# Editing a minibinder against an SRPBCC family protein

An asparagine in a short loop between two helices marked the middle of the site, with a β-strand edge on one side and a hydrophobic helical face on the other. The target was an SRPBCC family protein from the Terrabacteria group, possibly a single domain of it, and the binder was a 67-residue minibinder. All structures and binding effects here were computed, so they are plausible estimates rather than measurements.

Target: MARVSYTVTTDVSPQVVWDALTEFGPRRAELWPDLSPSSFKVLERGETWARVREGTAGLGIWSIERYEWKEPVITATVEEANAAQTGGTWRMEVRPRNGGGSVLTINMDRRAKGIVGHLIHGLFQITNGRFLAGRTRRMLSNLRG

Starting binder: QDVEFHEESSDESVRAFYRALRRAKRDGSPPDRAALRLVRELFAELDEDFAERLLARLQEVEREERQ

Predicted starting complex, target first:
């Protein structure tokens, strides 16, 4: 089991952050780093949920995840994947920061599958989610400017 | 923008990662080799001080796991 937990603070307002976290249309690629049609595709979506296919084309890694949200929380659950087990989660929560801006709390709780899965999830765990936090910081920077 | 990490990785987690590295290197299949390249690229994104400490932990595990 790989568990990651981190918090990011930003001067971006909670509403702007929330809108970005729940953006599953074309604008999502403008906000999130390294997002391309080969690495992210919305399969179906509704008002408060989305099913997506995520992957790294060069690695043959893929997952189908169901994002569900009710402000201020959005959670992605693995439905099917070749490097992760079904039922693993990625949860993000946005709260106002005292003095302005937002506090974004991230929790990942996923189980690896296969050699590649254990390698990638093991890396995420031993680095305490630094790569995920780095990508989160870049997304937040894109919202500022 | 400040980041706060809520937990420190355990020695068992570092050991498990090391074993996964060894397994991937021994397997040598195209997906495993591609994943190892990605790990190397991601490792290069880490803060220098953190990366040095993590590498030292991995080297210690390698020494303990050798015969």
């Amino acid at each position: 089991m790989a568990r990651v937990s981190y918090t990011v603070t930003t001067d971006v307002s909670p509403q702007v952050v929330w809108d970005a976290l729940t953006e599953f249309g074309p604008r999502r690629a403008e906000l999130w780093p390294d997002l391309s049609p080969s690495s992210f595709k919305v399969l179906e979506r509704g008002e408060t949920w989305a099913r997506v296919r995520e992957g790294t084309a060069g690695l043959g890694i893929w997952s189908i995840e169901r994002y569900e949200w009710k402000e201020p929380v959005i959670t992605a659950t693995v439905e099917e994947a070749n490097a992760a087990q079904t039922g693993g989660t990625w949860r993000m929560e946005v709260r106002p920061r005292n003095g302005g801006g937002s506090v974004l709390t991230i929790n990942m709780d996923r189980r690896a599958k296969g050699i590649v899965g254990h390698l990638i999830h093991g890396l995420f765990q031993i680095t305490n989610g630094r790569f995920l936090a780095g990508r989160t910081r870049r997304m937040l920077s894109n919202l500022r400017g | 923008q400040d980041v706060e990490f809520h937990e420190e990785s355990s020695d068992e987690s570092v050991r498990a990662f090391y074993r996964a590295l060894r397994r991937a290197k021994r397997d040598g299949s195209p997906p495993d080799r591609a994943a190892l390249r990605l790990v190397r690229e991601l490792f290069a994104e880490l803060d220098e001080d953190f990366a040095e400490r993590l590498l030292a932990r991995l080297q210690e595990v390698e020494r303990e796991e050798r015969q």

The binder's N-terminal strand paired with target residues Ser5 to Thr9 and passed target Asn128, the loop asparagine. Its helices covered the target from Ile115 to Phe131. Each mutant was made from, and compared with, the template, meaning the best design so far. Residues not marked as the target's belong to the binder.

## p.Glu4Asn, p.Leu42Phe, p.Leu54Val

With p.Glu4Asn, p.Leu42Phe and p.Leu54Val, the first mutant was a far poorer predicted binder. It could not be placed reliably on the target. Glu4 had paired with target Thr7 through its backbone, Leu42 had lain against target Leu123 and Phe131, and Leu54 against target Ile126. No single edit could be blamed.

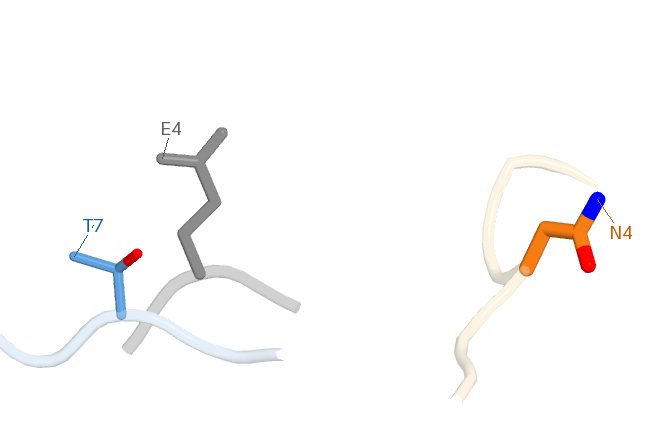
p.Glu4Asn near target Thr7, overlaid on the template's pose, with the old side chain gray, the new orange and target residues blue. The close-ups each come from a single predicted structure, whose polar contacts are dashed; the discussion ignores those that don't recur across predictions.

## p.Glu45Arg, p.Leu46Lys, p.Phe50Gly

Combining p.Glu45Arg, p.Leu46Lys and p.Phe50Gly gave a much poorer predicted binder. Its position was uncertain. Glu45 had been peripheral, but Leu46 and Phe50 had covered target Thr127 and Arg130. Removing an aromatic ring and adding positive charge near that arginine probably undermined the patch.

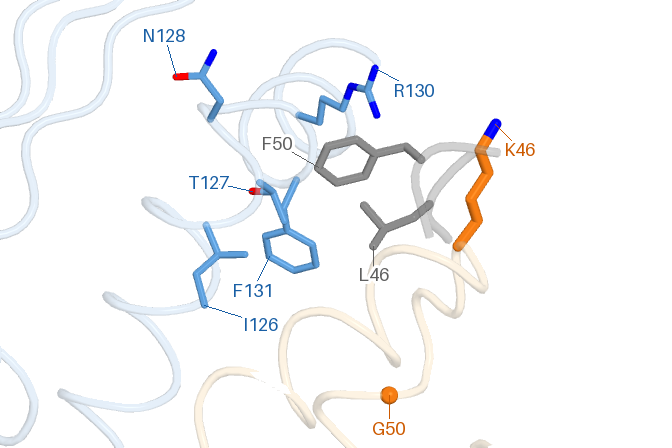
p.Leu46Lys and p.Phe50Gly beside target Thr127, Arg130 and Phe131.

## p.Phe5Tyr

On its own, p.Phe5Tyr made a far poorer predicted binder. Phe5, on the strand, had nestled among target Tyr6, Asn128, Arg130 and Ala133. Tyrosine adds only a hydroxyl, and with no dependable pose, the contacts offered no explanation.

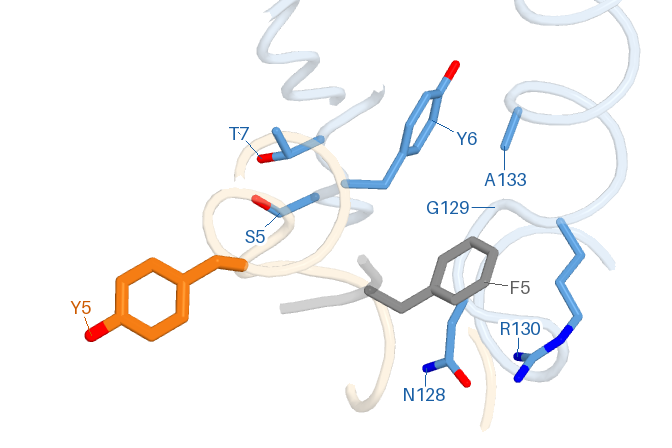
p.Phe5Tyr overlaid on the template's pose, among target Tyr6, Asn128, Arg130 and Ala133.

## p.Asp2Lys, p.Glu4Pro, p.Glu45Gln

The mutant carrying p.Asp2Lys, p.Glu4Pro and p.Glu45Gln was a much poorer predicted binder. The pose shifted, and positions 2 and 4 lost their backbone hydrogen bonds to target Thr9 and Thr7. Proline has no amide hydrogen to donate, making it a likely cause, though it was not tested alone.

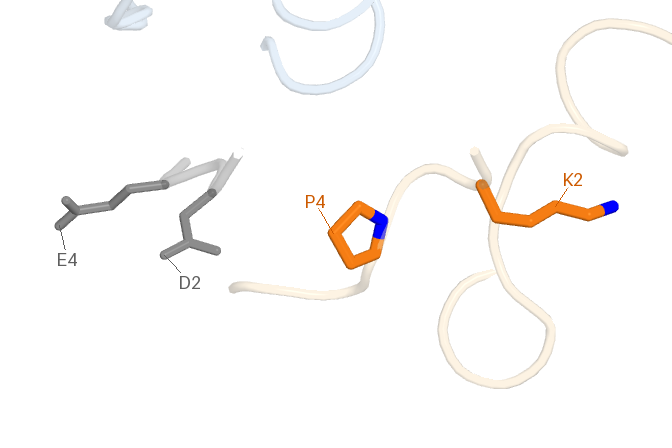
p.Asp2Lys and p.Glu4Pro, with the template overlaid on the new pose and no target residue near enough to draw.

## p.Asp2Pro

The single edit p.Asp2Pro yielded a poorer predicted binder. Position 2 let go of target Thr9, Glu4 lost its pairing with target Thr7, and His6 lost a hydrogen bond to target Ser5. Proline apparently loosened the strand well beyond its own position.

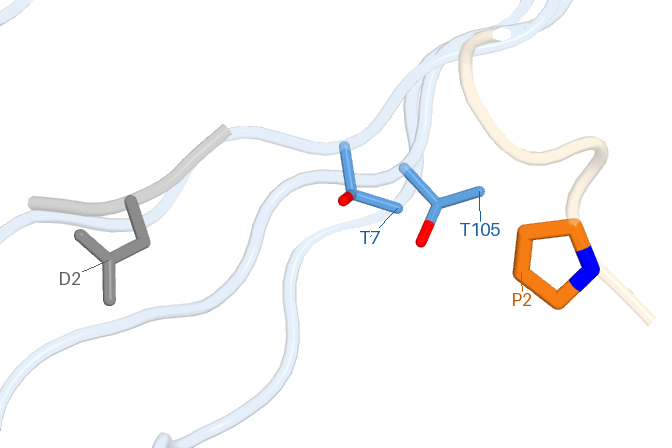
p.Asp2Pro near target Thr7 and Thr105, with the template overlaid on the new pose.

## p.Ser13His, p.Ala24Leu, p.Leu42Met

Together, p.Ser13His, p.Ala24Leu and p.Leu42Met left an equally good predicted binder, or nearly so, and the template stayed. In the first helix, His13 still met target Gln125, while position 24 traded target Leu119 for Ile115. In the second, flexible Met42 kept leucine's partners and also reached target Phe124, without evident benefit.

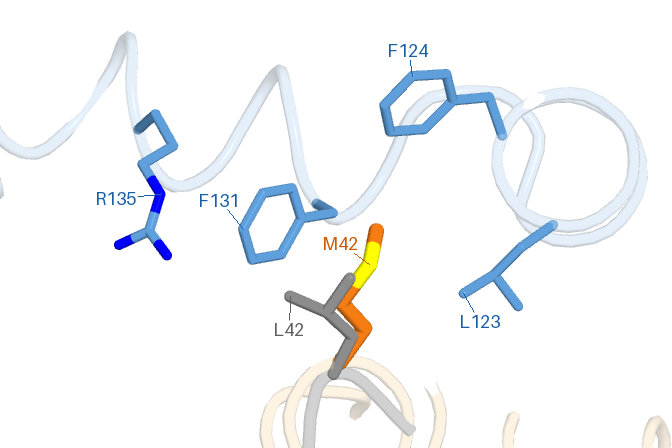
p.Leu42Met against target Leu123, Phe124 and Phe131.

## p.Glu4Thr

After p.Glu4Thr, the design was neither a better nor a poorer predicted binder, and the edit was not kept. Threonine, which suits β-strands, preserved the pairing with target Thr7. The backbone seemed to matter more here than glutamate's charge.

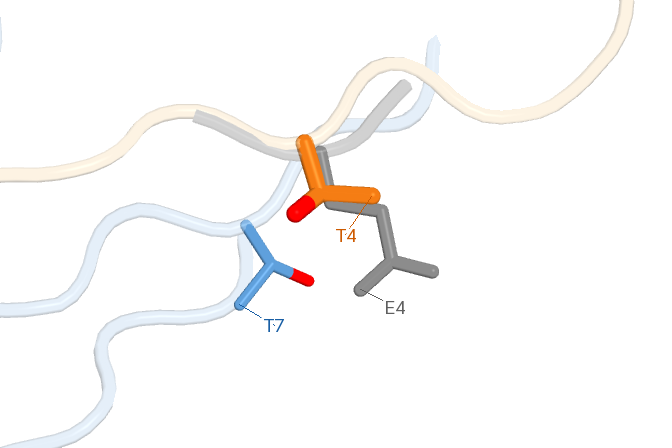
p.Glu4Thr opposite target Thr7.

## p.Glu8Val, p.Phe17Asn, p.Arg23Gln

Introducing p.Glu8Val, p.Phe17Asn and p.Arg23Gln produced a far poorer predicted binder. No convincing complex emerged. Glu8 had only grazed target Asn128 and Arg23 had rested on target Ile115, whereas Phe17 had spanned target Leu119, Gly122, Leu123 and Ile126. Glycine leaves room for a ring that small, polar asparagine could hardly replace, so position 17 was the main suspect.

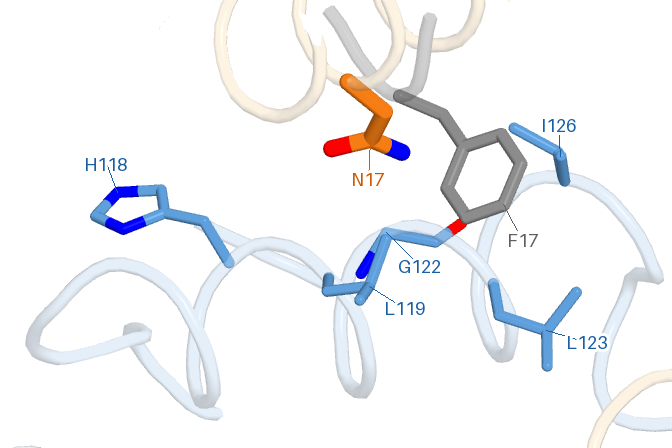
p.Phe17Asn overlaid on the template's pose, facing target Leu119, Gly122, Leu123 and Ile126.

## p.Glu8Arg, p.Ser13Met, p.Leu38Val

The set p.Glu8Arg, p.Ser13Met and p.Leu38Val resulted in a much poorer predicted binder. This mutant also lacked a trustworthy pose. It reversed a charge near target Asn128, put a greasy side chain by target Gln125, and shortened the one touching target Leu59. Their contributions could not be separated.

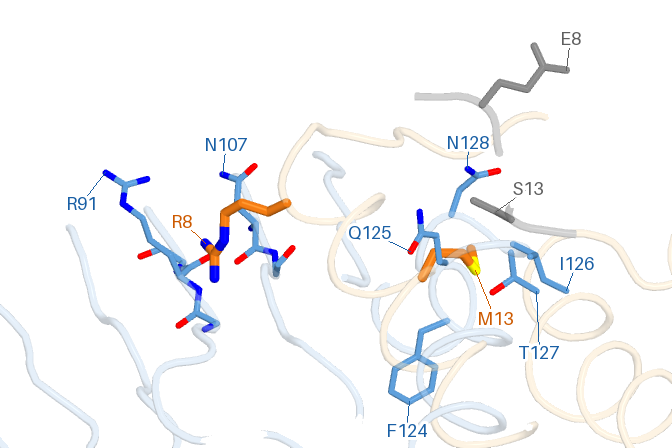
p.Ser13Met and p.Glu8Arg overlaid on the template's pose, near target Gln125, Ile126 and Asn128.

## p.Asp2Ser, p.Glu4Pro, p.Glu45Ala

With p.Asp2Ser, p.Glu4Pro and p.Glu45Ala, the design became a far poorer predicted binder. Pairing with target Thr9 and Thr7 vanished, and Val3 left target Arg137. Both mutants containing Pro4 had now failed similarly, strengthening the case against proline there.

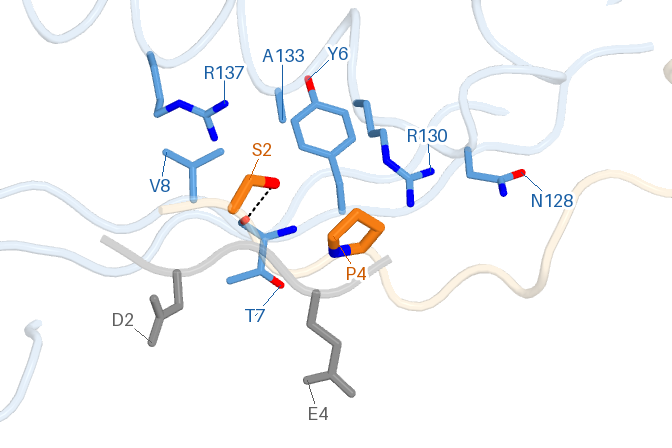
p.Asp2Ser and p.Glu4Pro near target Thr7, Val8 and Arg137, with the template overlaid on the new pose.

## p.Ser13Asp

Alone, p.Ser13Asp gave a better predicted binder, which became the template. Like serine, aspartate lay against target Gln125. Elsewhere, Gln1 reached target Leu140 and Leu38 reached target Ile120, while Asp2 lost one hydrogen bond to target Thr9. The local contact did not explain the gain, though aspartate near a helix's N-terminus can stabilize it.

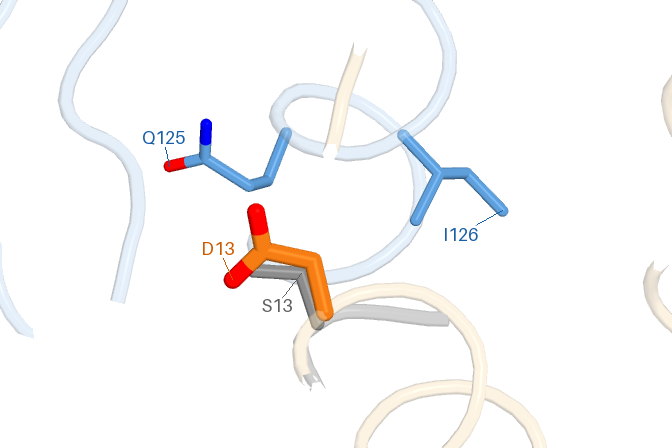
p.Ser13Asp beside target Gln125 and Ile126.

## p.Val3Thr, p.Asp13Leu, p.Phe50Trp

Applying p.Val3Thr, p.Asp13Leu and p.Phe50Trp to the new template made a much poorer predicted binder. It docked differently: position 3 left target Tyr6 and Arg137, Leu13 moved from target Gln125 to Leu123 and Phe131, and Trp50 moved from target Thr127 and Arg130 to Leu123. The added hydrophobic bulk may have encouraged this rearrangement.

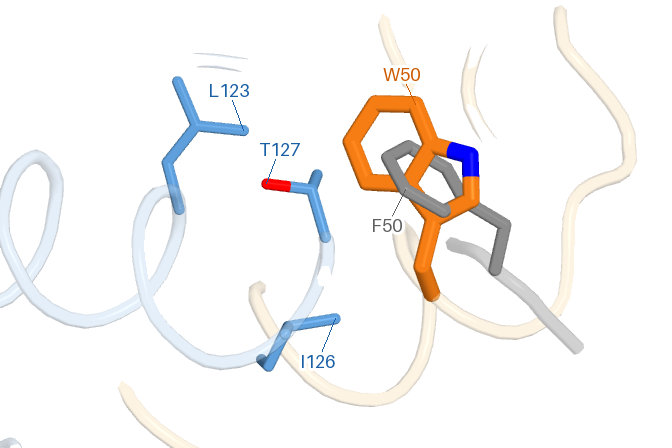
p.Phe50Trp near target Leu123, Ile126 and Thr127, with the template overlaid on the new pose.

## p.Gln1Asp, p.Val14Ala, p.Phe43His

The edits p.Gln1Asp, p.Val14Ala and p.Phe43His led to a far poorer predicted binder. Its placement was unreliable. Gln1 had hydrogen-bonded to target Ser141, while Val14 and Phe43 had only brushed target Ile126 and Leu123. Those two may have supported the binder's own core, but the contacts left the cause open.

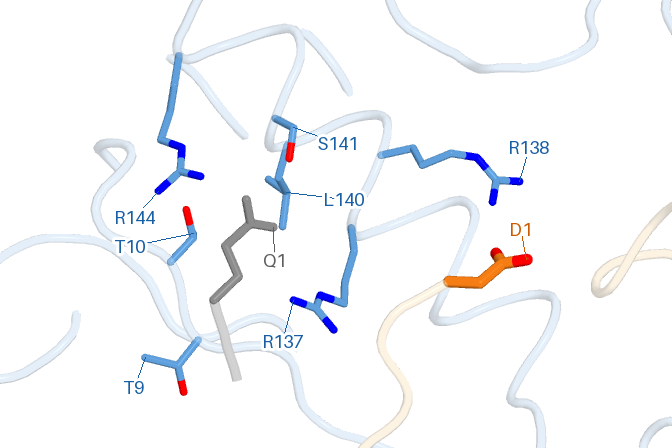
p.Gln1Asp overlaid on the template's pose, near target Thr10, Leu140 and Ser141.

## p.Leu42Phe

Tested singly, p.Leu42Phe gave a comparable predicted binder and was not retained. The ring kept target Phe131 but exchanged target Leu123 for Thr127 and Arg130. This position evidently accepted several large hydrophobic residues, so phenylalanine alone seemed unlikely to explain the first mutant's result.

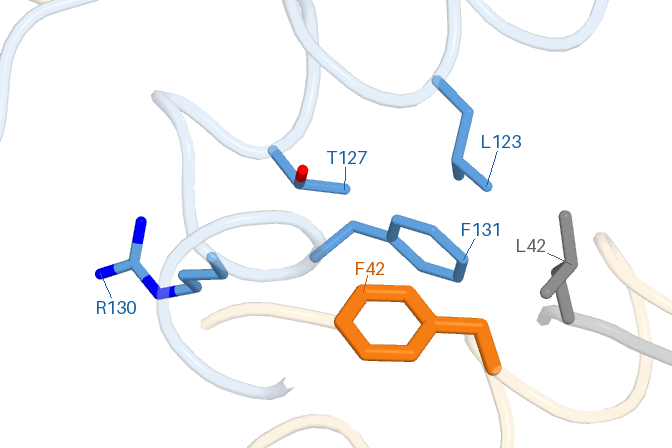
p.Leu42Phe among target Leu123, Thr127, Arg130 and Phe131.

## p.Glu7Asn, p.Pro31Gln, p.Glu45Ala

The combination of p.Glu7Asn, p.Pro31Gln and p.Glu45Ala was a better predicted binder, and all three edits entered the template. Asn7, just past the strand, kept the backbone hydrogen bond to target Asn128, touched target Val4 and added a hydrogen bond to the backbone of target Ser5. Where Pro31 had skimmed target Val116, Gln31 rested on it and hydrogen-bonded to the backbone of target Leu59. Ala45 made no lasting contact. Amide side chains suit exposed backbone groups, so either new bond may have helped, but neither edit was isolated.

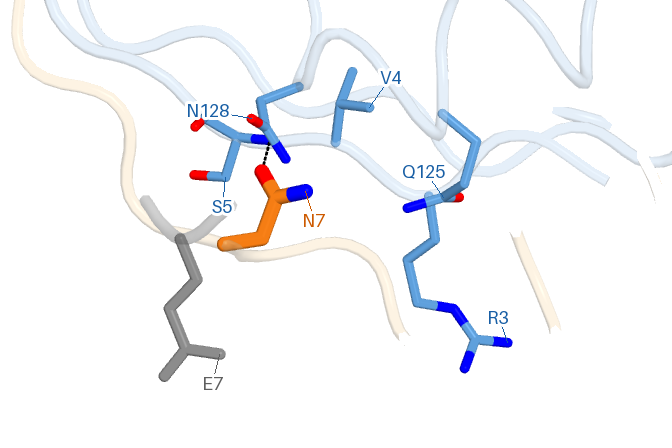
p.Glu7Asn beside target Val4, Ser5 and Asn128.

## p.Phe5Ala, p.Glu8Leu, p.Ala24Val

Adding p.Phe5Ala, p.Glu8Leu and p.Ala24Val gave a much poorer predicted binder. Ala5 scarcely reached target Asn128 and Arg130 and lost target Tyr6 and Ala133, while Asn7 lost its bond to target Ser5. Leu8 remained marginal, and Val24 added target Ile115. The space vacated by the ring was the likeliest cause.

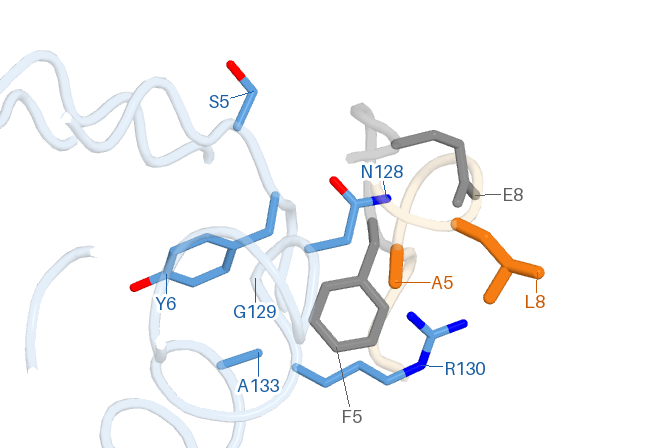
p.Phe5Ala and p.Glu8Leu near target Tyr6, Asn128, Arg130 and Ala133.

## p.Phe5Tyr

On this template, p.Phe5Tyr made an essentially unchanged predicted binder and was not adopted. Tyrosine kept phenylalanine's contacts with target Tyr6, Asn128, Arg130 and Ala133, so the hydroxyl could fit. Its earlier cost apparently depended on the surrounding sequence, or reflected uncertainty in the prediction.

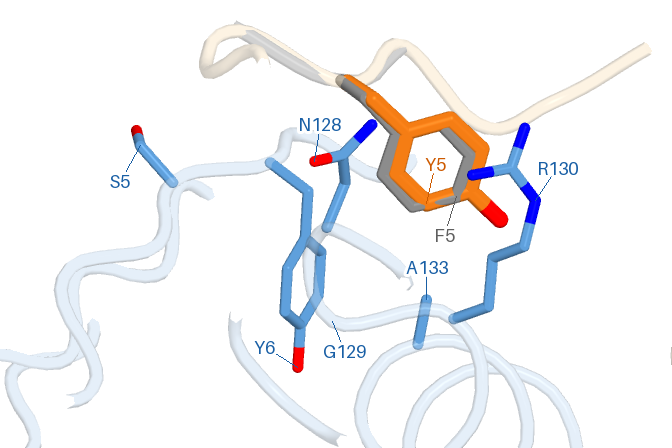
p.Phe5Tyr among target Tyr6, Asn128, Arg130 and Ala133.

## p.Phe5Thr, p.Leu36Trp, p.Phe50Gln

A mutant with p.Phe5Thr, p.Leu36Trp and p.Phe50Gln was a far poorer predicted binder. It had no credible pose. Both rings flanking target Arg130 were gone, and tryptophan may have crowded the spot where Leu36 had met target Leu119. Any of the three could have contributed.

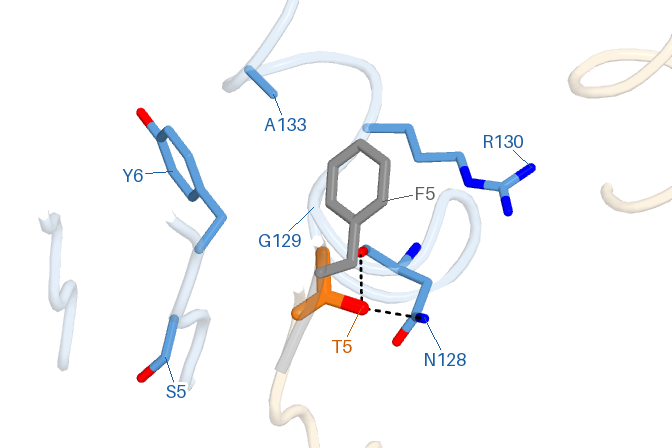
p.Phe5Thr near target Tyr6, Asn128, Arg130 and Ala133.

## What the target wanted

The best design carried p.Glu7Asn, p.Ser13Asp, p.Pro31Gln and p.Glu45Ala. It was a better predicted binder than the start, with a confidently modelled interface.

Final binder: QDVEFHNESSDEDVRAFYRALRRAKRDGSPQDRAALRLVRELFAALDEDFAERLLARLQEVEREERQ

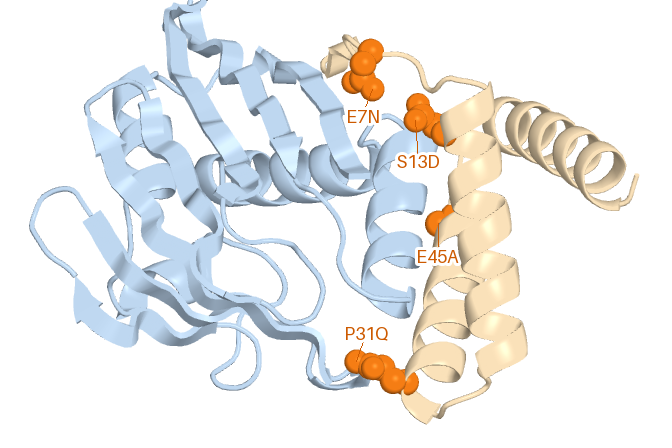
The final complex, with the target pale blue, the binder pale orange and side chains differing from the start as orange spheres.

The predictions favored backbone pairing from positions 2, 4 and 6 to target Thr9, Thr7 and Ser5, with an aromatic ring at position 5, most dependably phenylalanine. Along the target's helices, they favored hydrophobic cover from Phe17, Leu46 and Phe50, although those three were only edited alongside other positions. Position 42 accepted leucine, methionine or phenylalanine.

At the margins, the predictions favored aspartate at 13 and, as part of one combined change, amides at 7 and 31 that reached the target's backbone. They disfavored proline at 2 or 4, and mutants that replaced the rings at 5, 17 or 50 with small or polar, nonaromatic residues.